Nanobody recognition of a bacterial DUF1844 domain-containing protein

The surface covered by the binder, a nanobody, was a mostly helical face of a bacterial DUF1844 domain-containing protein, where nonpolar side chains lay among polar and charged ones. All structures and binding outcomes described here were computed, not measured.

Target sequence: MVDEINEEKLFQILFLHLVYSFQNLAIMQLGKIVNPTTNKVEKDLVQAKNTIDILRMLREKTKGNLSKEESDLIEQVIYTLQLNYADEVEKESKENKESKESESTDEKQNS

Starting nanobody: QVQLQESGGGLVQAGGSLRLSCAASGTLSSKYIAGWYRQAPGKEREFVAAILRSGSTLYADSVKGRFTISRDNAKNTVYLQMNSLKPEDTAVYYCAVINNNGGGGILDPYWGQGTQVTVSS

In silico complex, binder last:
């Protein structure tokens, strides 16, 4: 009984740390912080999406089994990451579109 | 510090409309991401709509075509126009703002206190 109570608190701490670890990984992959191993910003939106999807999977598999604190954290982390991901994806798309528009010939419309 | 104040919630008949407002006080960057989330009784908080730094918008499938998010940067206010409301839209609606571009830190959204929307049949 005492071992179960202590184990429950330990597992809550570990769950929060796991979520924070994936958040930090995703933030790095979004290009928001440097990779501490290479000391370079290494943006990789494909990997950022995969990391966010890992968090979404974790939320689904733990559904109904989280404390309010655990649930609030993983929801906030996922929603914040999803919005930052969408922002970065659109930023890339806009830069590509602007580059193409500056190169395109506006030729033709003369009918 | 940024503080968010939602308003415009209330009771409305199914098929009706409401417009939610989220006024930000304090210092915001000239470009921020804003969003609306909702939480129904006994359910987890879910995404409703977002407006990106560029002004582009995203919507949950359940609200596409019925809800419109907009932003007035001069007033630091985010709006959610909700049309064709259904009883399933009944929830507490929360505004969130991501003010930092995140240059080496953890991204911390600001949240409002929420405003109740109740849609009666």
């Amino acid at each position: 009984m005492v071992d179960e109570i202590n184990e429950e608190k330990l597992f809550q701490i570990l769950f929060l740390h796991l979520v924070y670890s994936f958040q930090n990984l995703a933030i790095m992959q979004l290009g928001k912080i440097v990779n501490p191993t290479t000391n370079k910003v290494e943006k990789d939106l494909v990997q950022a999406k995969n990391t966010i999807d890992i968090l979404r999977m974790l939320r689904e598999k733990t559904k109904g089994n989280l404390s309010k604190e655990e649930s609030d954290l993983i929801e906030q982390v996922i929603y914040t990451l999803q919005l930052n991901y969408a922002d970065e994806v659109e930023k890339e798309s806009k830069e590509n579109k602007e580059s193409k528009e500056s190169e395109s010939t506006d030729e033709k419309q003369n009918s | 510090q940024v503080q968010l104040q939602e308003s415009g919630g209330g009771l409305v008949q199914a098929g009706g409309s409401l417009r939610l407002s989220c006024a930000a006080s304090g210092t915001l960057s000239s470009k921020y991401i804003a969003g609306w989330y909702r939480q129904a009784p006994g359910k987890e908080r879910e995404f409703v709509a977002a407006i990106l730094r560029s002004g582009s918008t995203l919507y949950a499938d359940s609200v596409k075509g019925r809800f419109t998010i907009s932003r007035d940067n001069a007033k630091n206010t985010v709006y959610l126009q909700m049309n064709s409301l259904k009883p399933e839209d009944t929830a507490v609606y929360y505004c969130a703002v991501i003010n930092n571009n995140g240059g080496g830190g953890i991204l911390d959204p600001y949240w409002g206190q929420g405003t109740q929307v109740t849609v009666s049949s």

Residues are numbered sequentially along each chain, not by an antibody convention. Each variant was made from, and compared with, the best design so far, called the template.

1. I33N, in CDR1, was predicted to destabilize the complex. The isoleucine had packed against target L83, N84 and D87, whereas the variant could not be placed with confidence. A polar amide was probably a poor substitute for hydrocarbon beside the target's leucine.

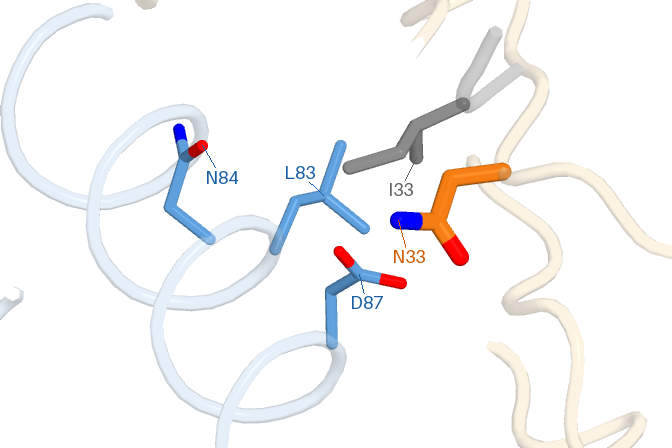
I33N beside target L83, N84 and D87, with the old side chain gray, the new one orange and target residues blue. Throughout, dashed lines are the polar contacts of just the one model drawn; the text follows the consensus of the predictions, so the two can differ.

2. N100G, in CDR3, outperformed the template in silico and replaced it. Neither residue made steady contact with the target, although binder A96 now packed against target Y79. Any benefit was presumably indirect, perhaps because glycine let the loop settle differently.

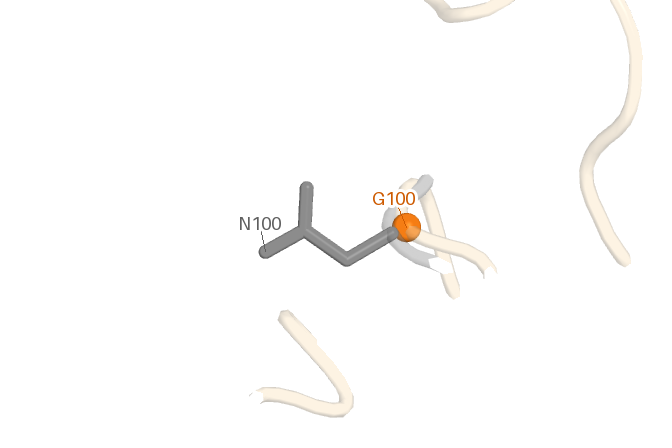
N100G, with no target residue near enough to be drawn.

3. With A96M, also in CDR3, predicted affinity was higher, and the mutation was carried forward. The alanine had rested against target Y79; the methionine only grazed target L83, while the backbone of binder R45 gained a hydrogen bond to Y79. A longer, flexible nonpolar side chain may have suited this hydrophobic patch, though so light a contact was an incomplete explanation.

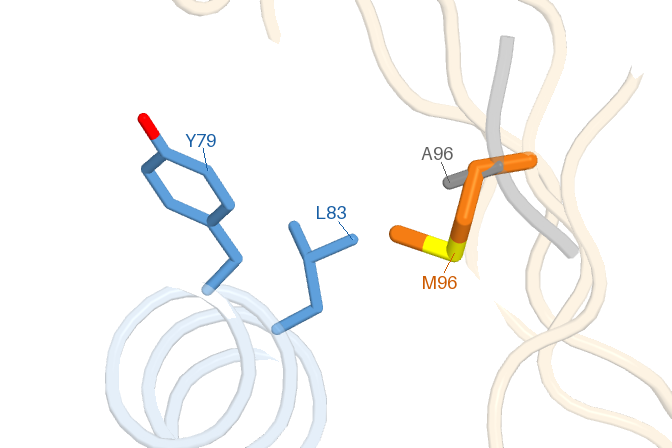
A96M with target Y79 and L83.

4. L52Y, in CDR2, was expected to hurt binding severely. The leucine had lain against target D87 and E90, and with tyrosine no reliable pose emerged. The site may have depended on leucine's size and shape, which a rigid aromatic ring could not reproduce.

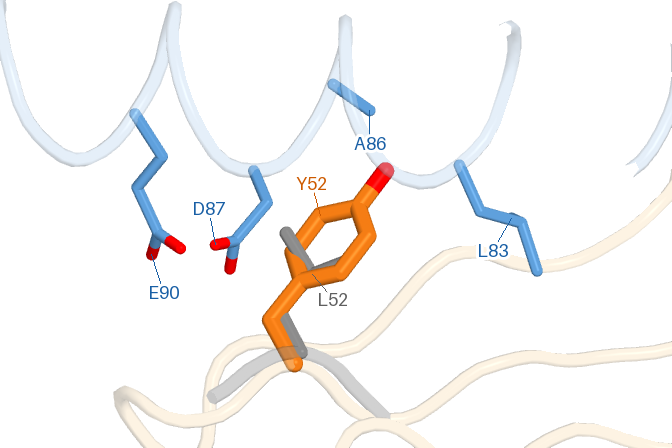
L52Y, laid onto the earlier design's pose, with target L83, A86, D87 and E90.

5. Predicted affinity was far lower for L52G. Glycine removed the side chain that had packed against target D87 and E90, and the binder's position again became uncertain. Excess bulk was thus unlikely to be the only hazard here; the leucine seemed to supply useful packing.

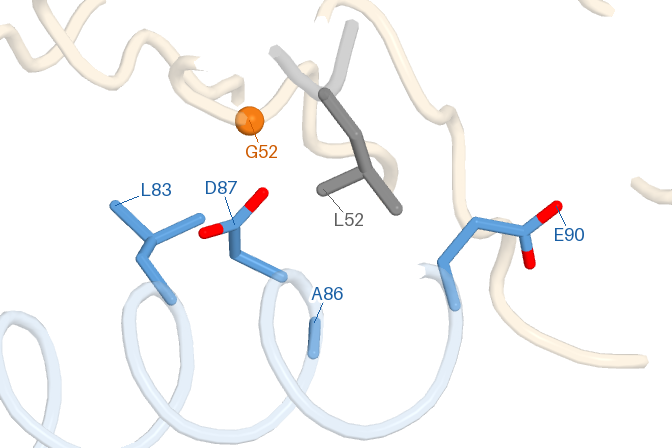
L52G with target L83, A86, D87 and E90.

6. The CDR2 variant S56H underperformed in silico. The serine had formed a hydrogen bond with target E90, whereas histidine merely leaned against that residue. A small hydroxyl was apparently better placed than an imidazole ring to donate to the carboxylate.

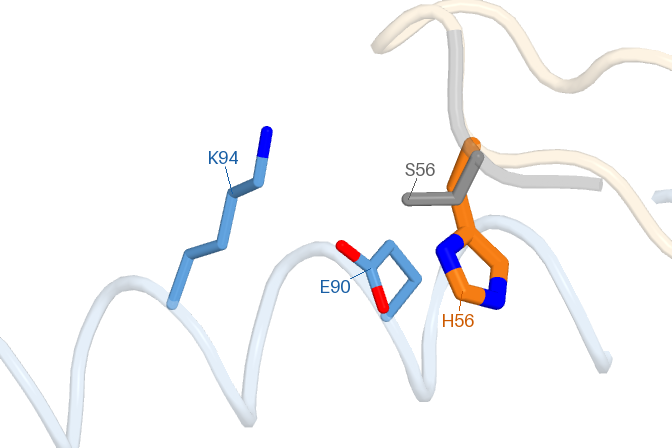
S56H with target E90 and K94.

7. S54G, in CDR2, left predicted affinity essentially unchanged, and the template was retained. Serine's hydrogen bonds to target E90 and K94 gave way to a backbone hydrogen bond to K94. Binder Y37 and I106 gained packing against target L83 and K32, respectively, while binder L107 lost its contact with target T80. The hydroxyl appeared dispensable, perhaps because these changes balanced out.

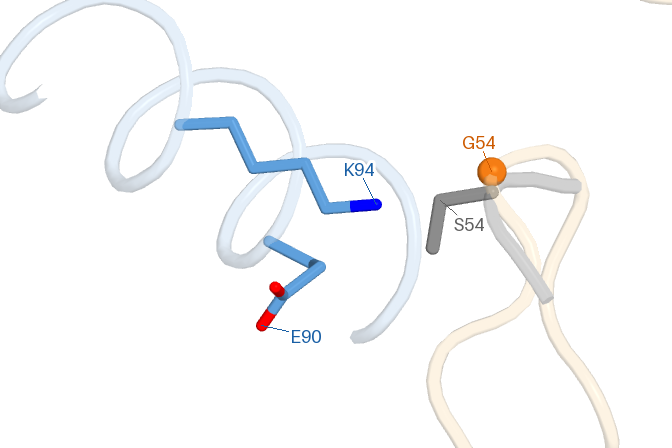
S54G with target E90 and K94.

8. I98L, in CDR3, was expected neither to help nor to hurt, and was not adopted. Both isomers packed against target T80 and L83, suggesting that nonpolar volume mattered more than branching. Binder R53 gained a salt bridge to target E88, but binder I33 and R53 lost contacts with target N84, and binder N101 lost its backbone hydrogen bond to target K32.

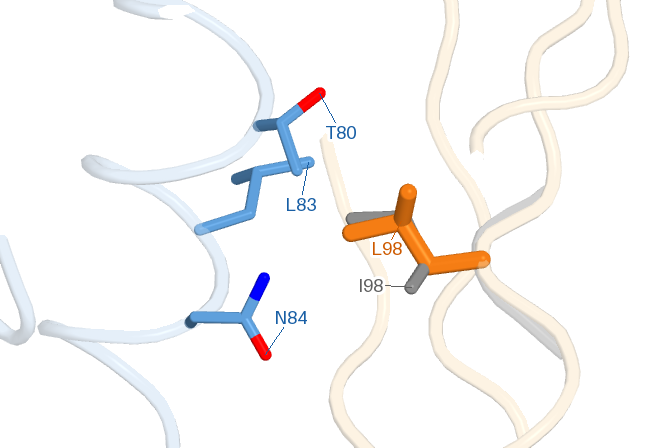
I98L with target T80, L83 and N84.

9. A50I, in CDR2, was predicted to destabilize the complex greatly. The alanine had packed against target L83, and the isoleucine variant had no dependable pose. A methyl group may already have filled the available space, so that added hydrocarbon crowded the site.

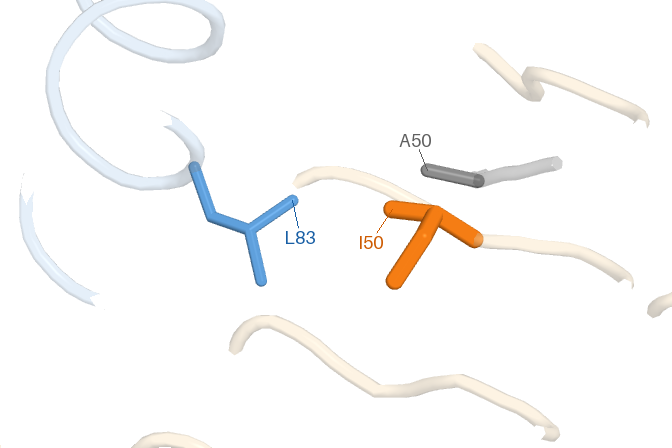
A50I with target L83.

10. N101L, in CDR3, underperformed by a wide margin in silico. The asparagine had formed a backbone hydrogen bond with target K32, which the leucine only brushed; binder W111 gained packing against target Q76. Since the lost bond involved the backbone, asparagine may have served by shaping the loop in a polar environment.

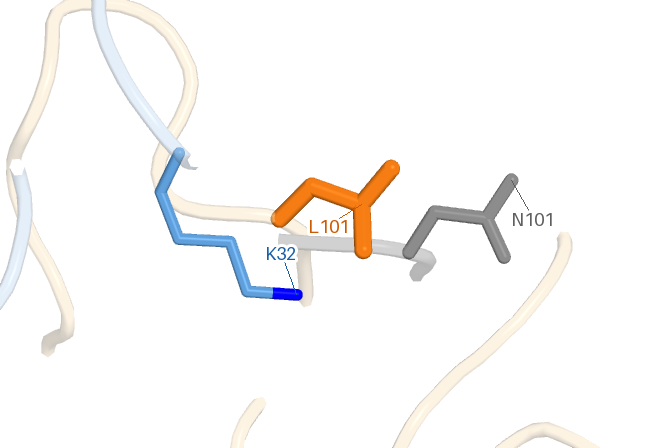
N101L with target K32.

11. For N101F, predicted affinity was much lower. The ring packed against target K32, but the backbone hydrogen bond was again absent. Together, the two mutations suggested that hydrophobic contact with this lysine could not replace what the smaller, polar asparagine provided.

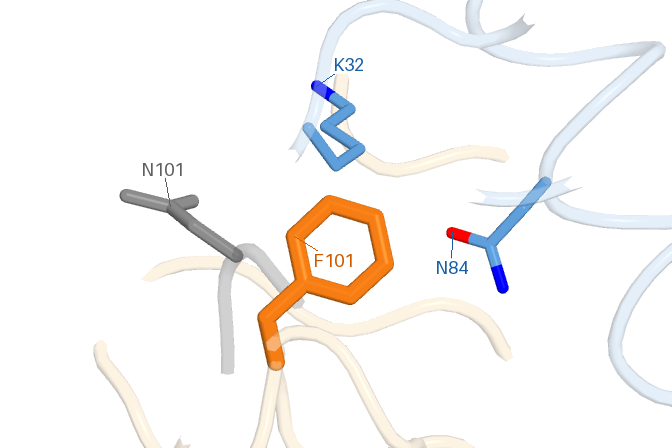
N101F, with the old binder laid onto the new pose, beside target K32 and N84.

12. P109R, in CDR3, was expected to hurt binding badly. The proline had packed against target Q76, and the arginine variant yielded no trustworthy pose. A long, charged side chain may have been hard to accommodate so near the target helix.

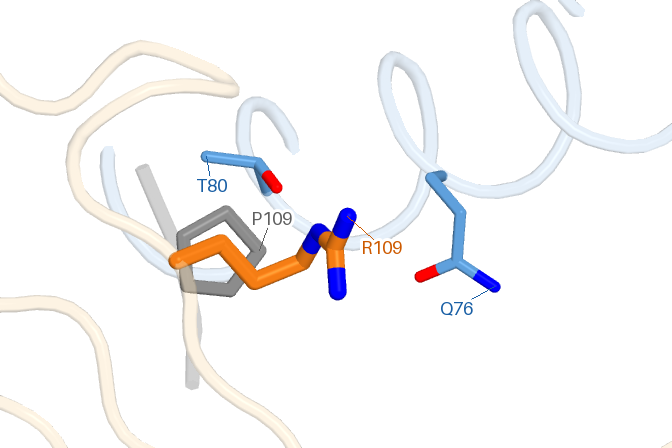
P109R with target Q76 and T80.

13. The CDR2 mutation R53L was predicted to be strongly destabilizing. Despite lying near the like charge of target K32, the arginine had made a hydrogen bond to target N84, along with a salt bridge, packing and a backbone hydrogen bond to target D87. With leucine, the pose was uncertain. The guanidinium group probably anchored the loop through polar interactions that hydrocarbon could not offer.

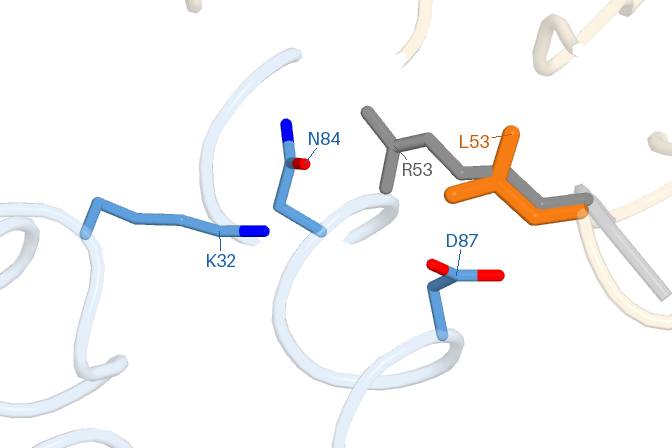
R53L, laid onto the earlier design's pose, with target K32, N84 and D87.

14. S54D fell far short of the template in silico. The serine had formed hydrogen bonds with target E90 and K94, while the aspartate variant could not be positioned reliably. Because glycine had been tolerated, loss of the hydroxyl was an unlikely cause; repulsion from E90 was more plausible.

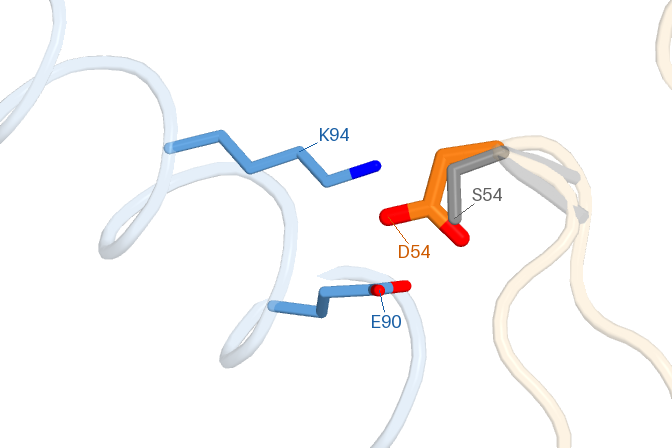
S54D, laid onto the earlier design's pose, with target E90 and K94.

15. P109A was predicted to stabilize the complex substantially, and this variant became the template. Where proline had packed against target Q76, alanine made only glancing contact with target T80. Binder Y37 and R45 gained packing against target L83 and Y79, respectively, and binder I106 gained a backbone hydrogen bond to target Q23. Binder I33 lost contact with target N84, as did binder L107 with target I27 and T80. Removing proline's ring may have let CDR3 reseat itself, provided the replacement was small, as arginine was not.

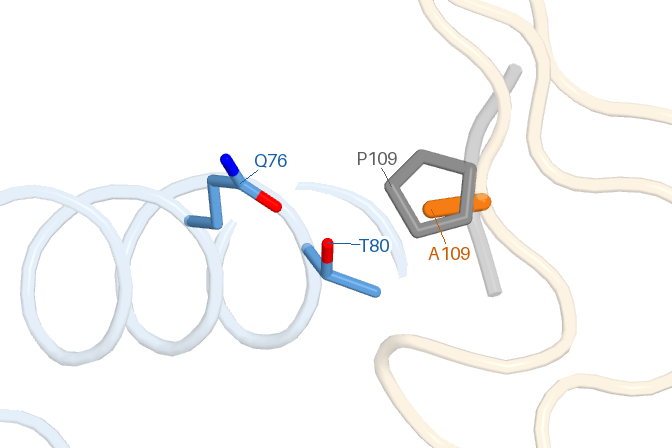
P109A with target Q76 and T80.

16. G105N, in CDR3, lowered predicted affinity. The glycine had lightly touched target Q23, I27 and T80, whereas asparagine made no steady contact. Binder N101 lost its backbone hydrogen bond to target K32, although binder W111 gained packing against target Q76. Glycine's compactness or flexibility probably let the loop lie close to the surface.

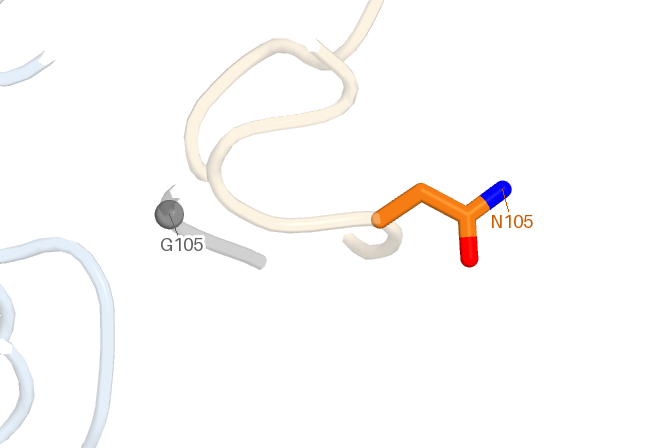
G105N, with the old binder laid onto the new pose and no target residue near enough to be drawn.

17. L52K underperformed heavily in silico. Leucine had packed against target D87 and E90; lysine packed against target A86 and E90 and formed a salt bridge with the latter. Binder I106 lost contact with target V77, while binder W111 gained contact with target Q76. As with tyrosine and glycine, the likely loss was leucine's particular fit, which even a complementary charge did not offset.

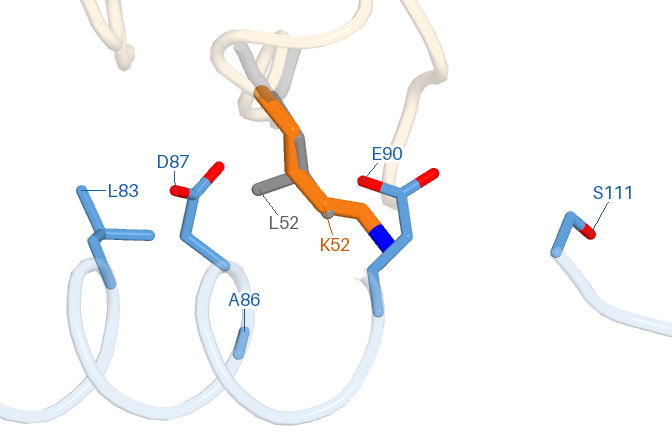
L52K with target L83, A86, D87, E90 and S111.

The best design overall was variant 15, which carried N100G, A96M and P109A. Its predicted affinity was far higher than that of the starting nanobody, and its interface was modelled with confidence.

Final nanobody: QVQLQESGGGLVQAGGSLRLSCAASGTLSSKYIAGWYRQAPGKEREFVAAILRSGSTLYADSVKGRFTISRDNAKNTVYLQMNSLKPEDTAVYYCMVINGNGGGGILDAYWGQGTQVTVSS

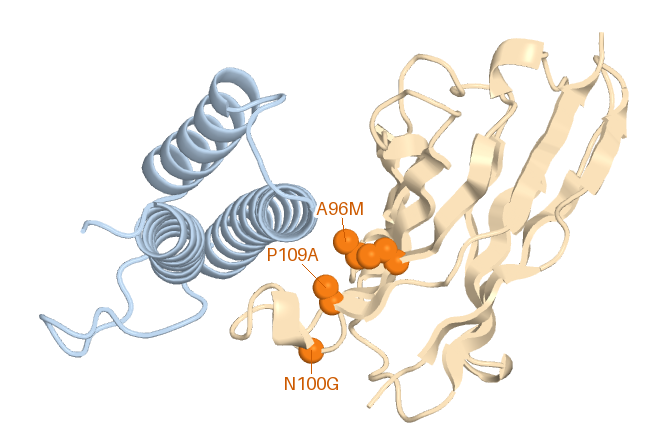
The final complex, with the target pale blue, the binder pale orange and side chains that differ from the start shown as orange spheres.

The predictions favored a binder that covered target Y79, T80 and L83 with hydrophobic side chains: isoleucine at binder position 33, methionine at 96, isoleucine or leucine at 98, and a small alanine at 50. Binder framework residues Y37, R45 and W111 also packed against target Y79, and binder I106 reached target Y20, Q76 and V77, though these binder positions were not varied. At the acidic patch formed by target D87 and E90, the preferred binder residues were leucine at 52, arginine at 53, serine or glycine at 54 and serine at 56. Within CDR3, the predictions favored glycine at 100 and 105, alanine at 109, and asparagine at 101 beside target K32.

The changes to avoid in the binder, by the same predictions, were a polar amide at 33, added bulk at 50, 56 or 105, an acid at 54, hydrophobic replacements at 53 or 101, and arginine at 109. At position 52, none of the aromatic, minimal or cationic replacements matched leucine.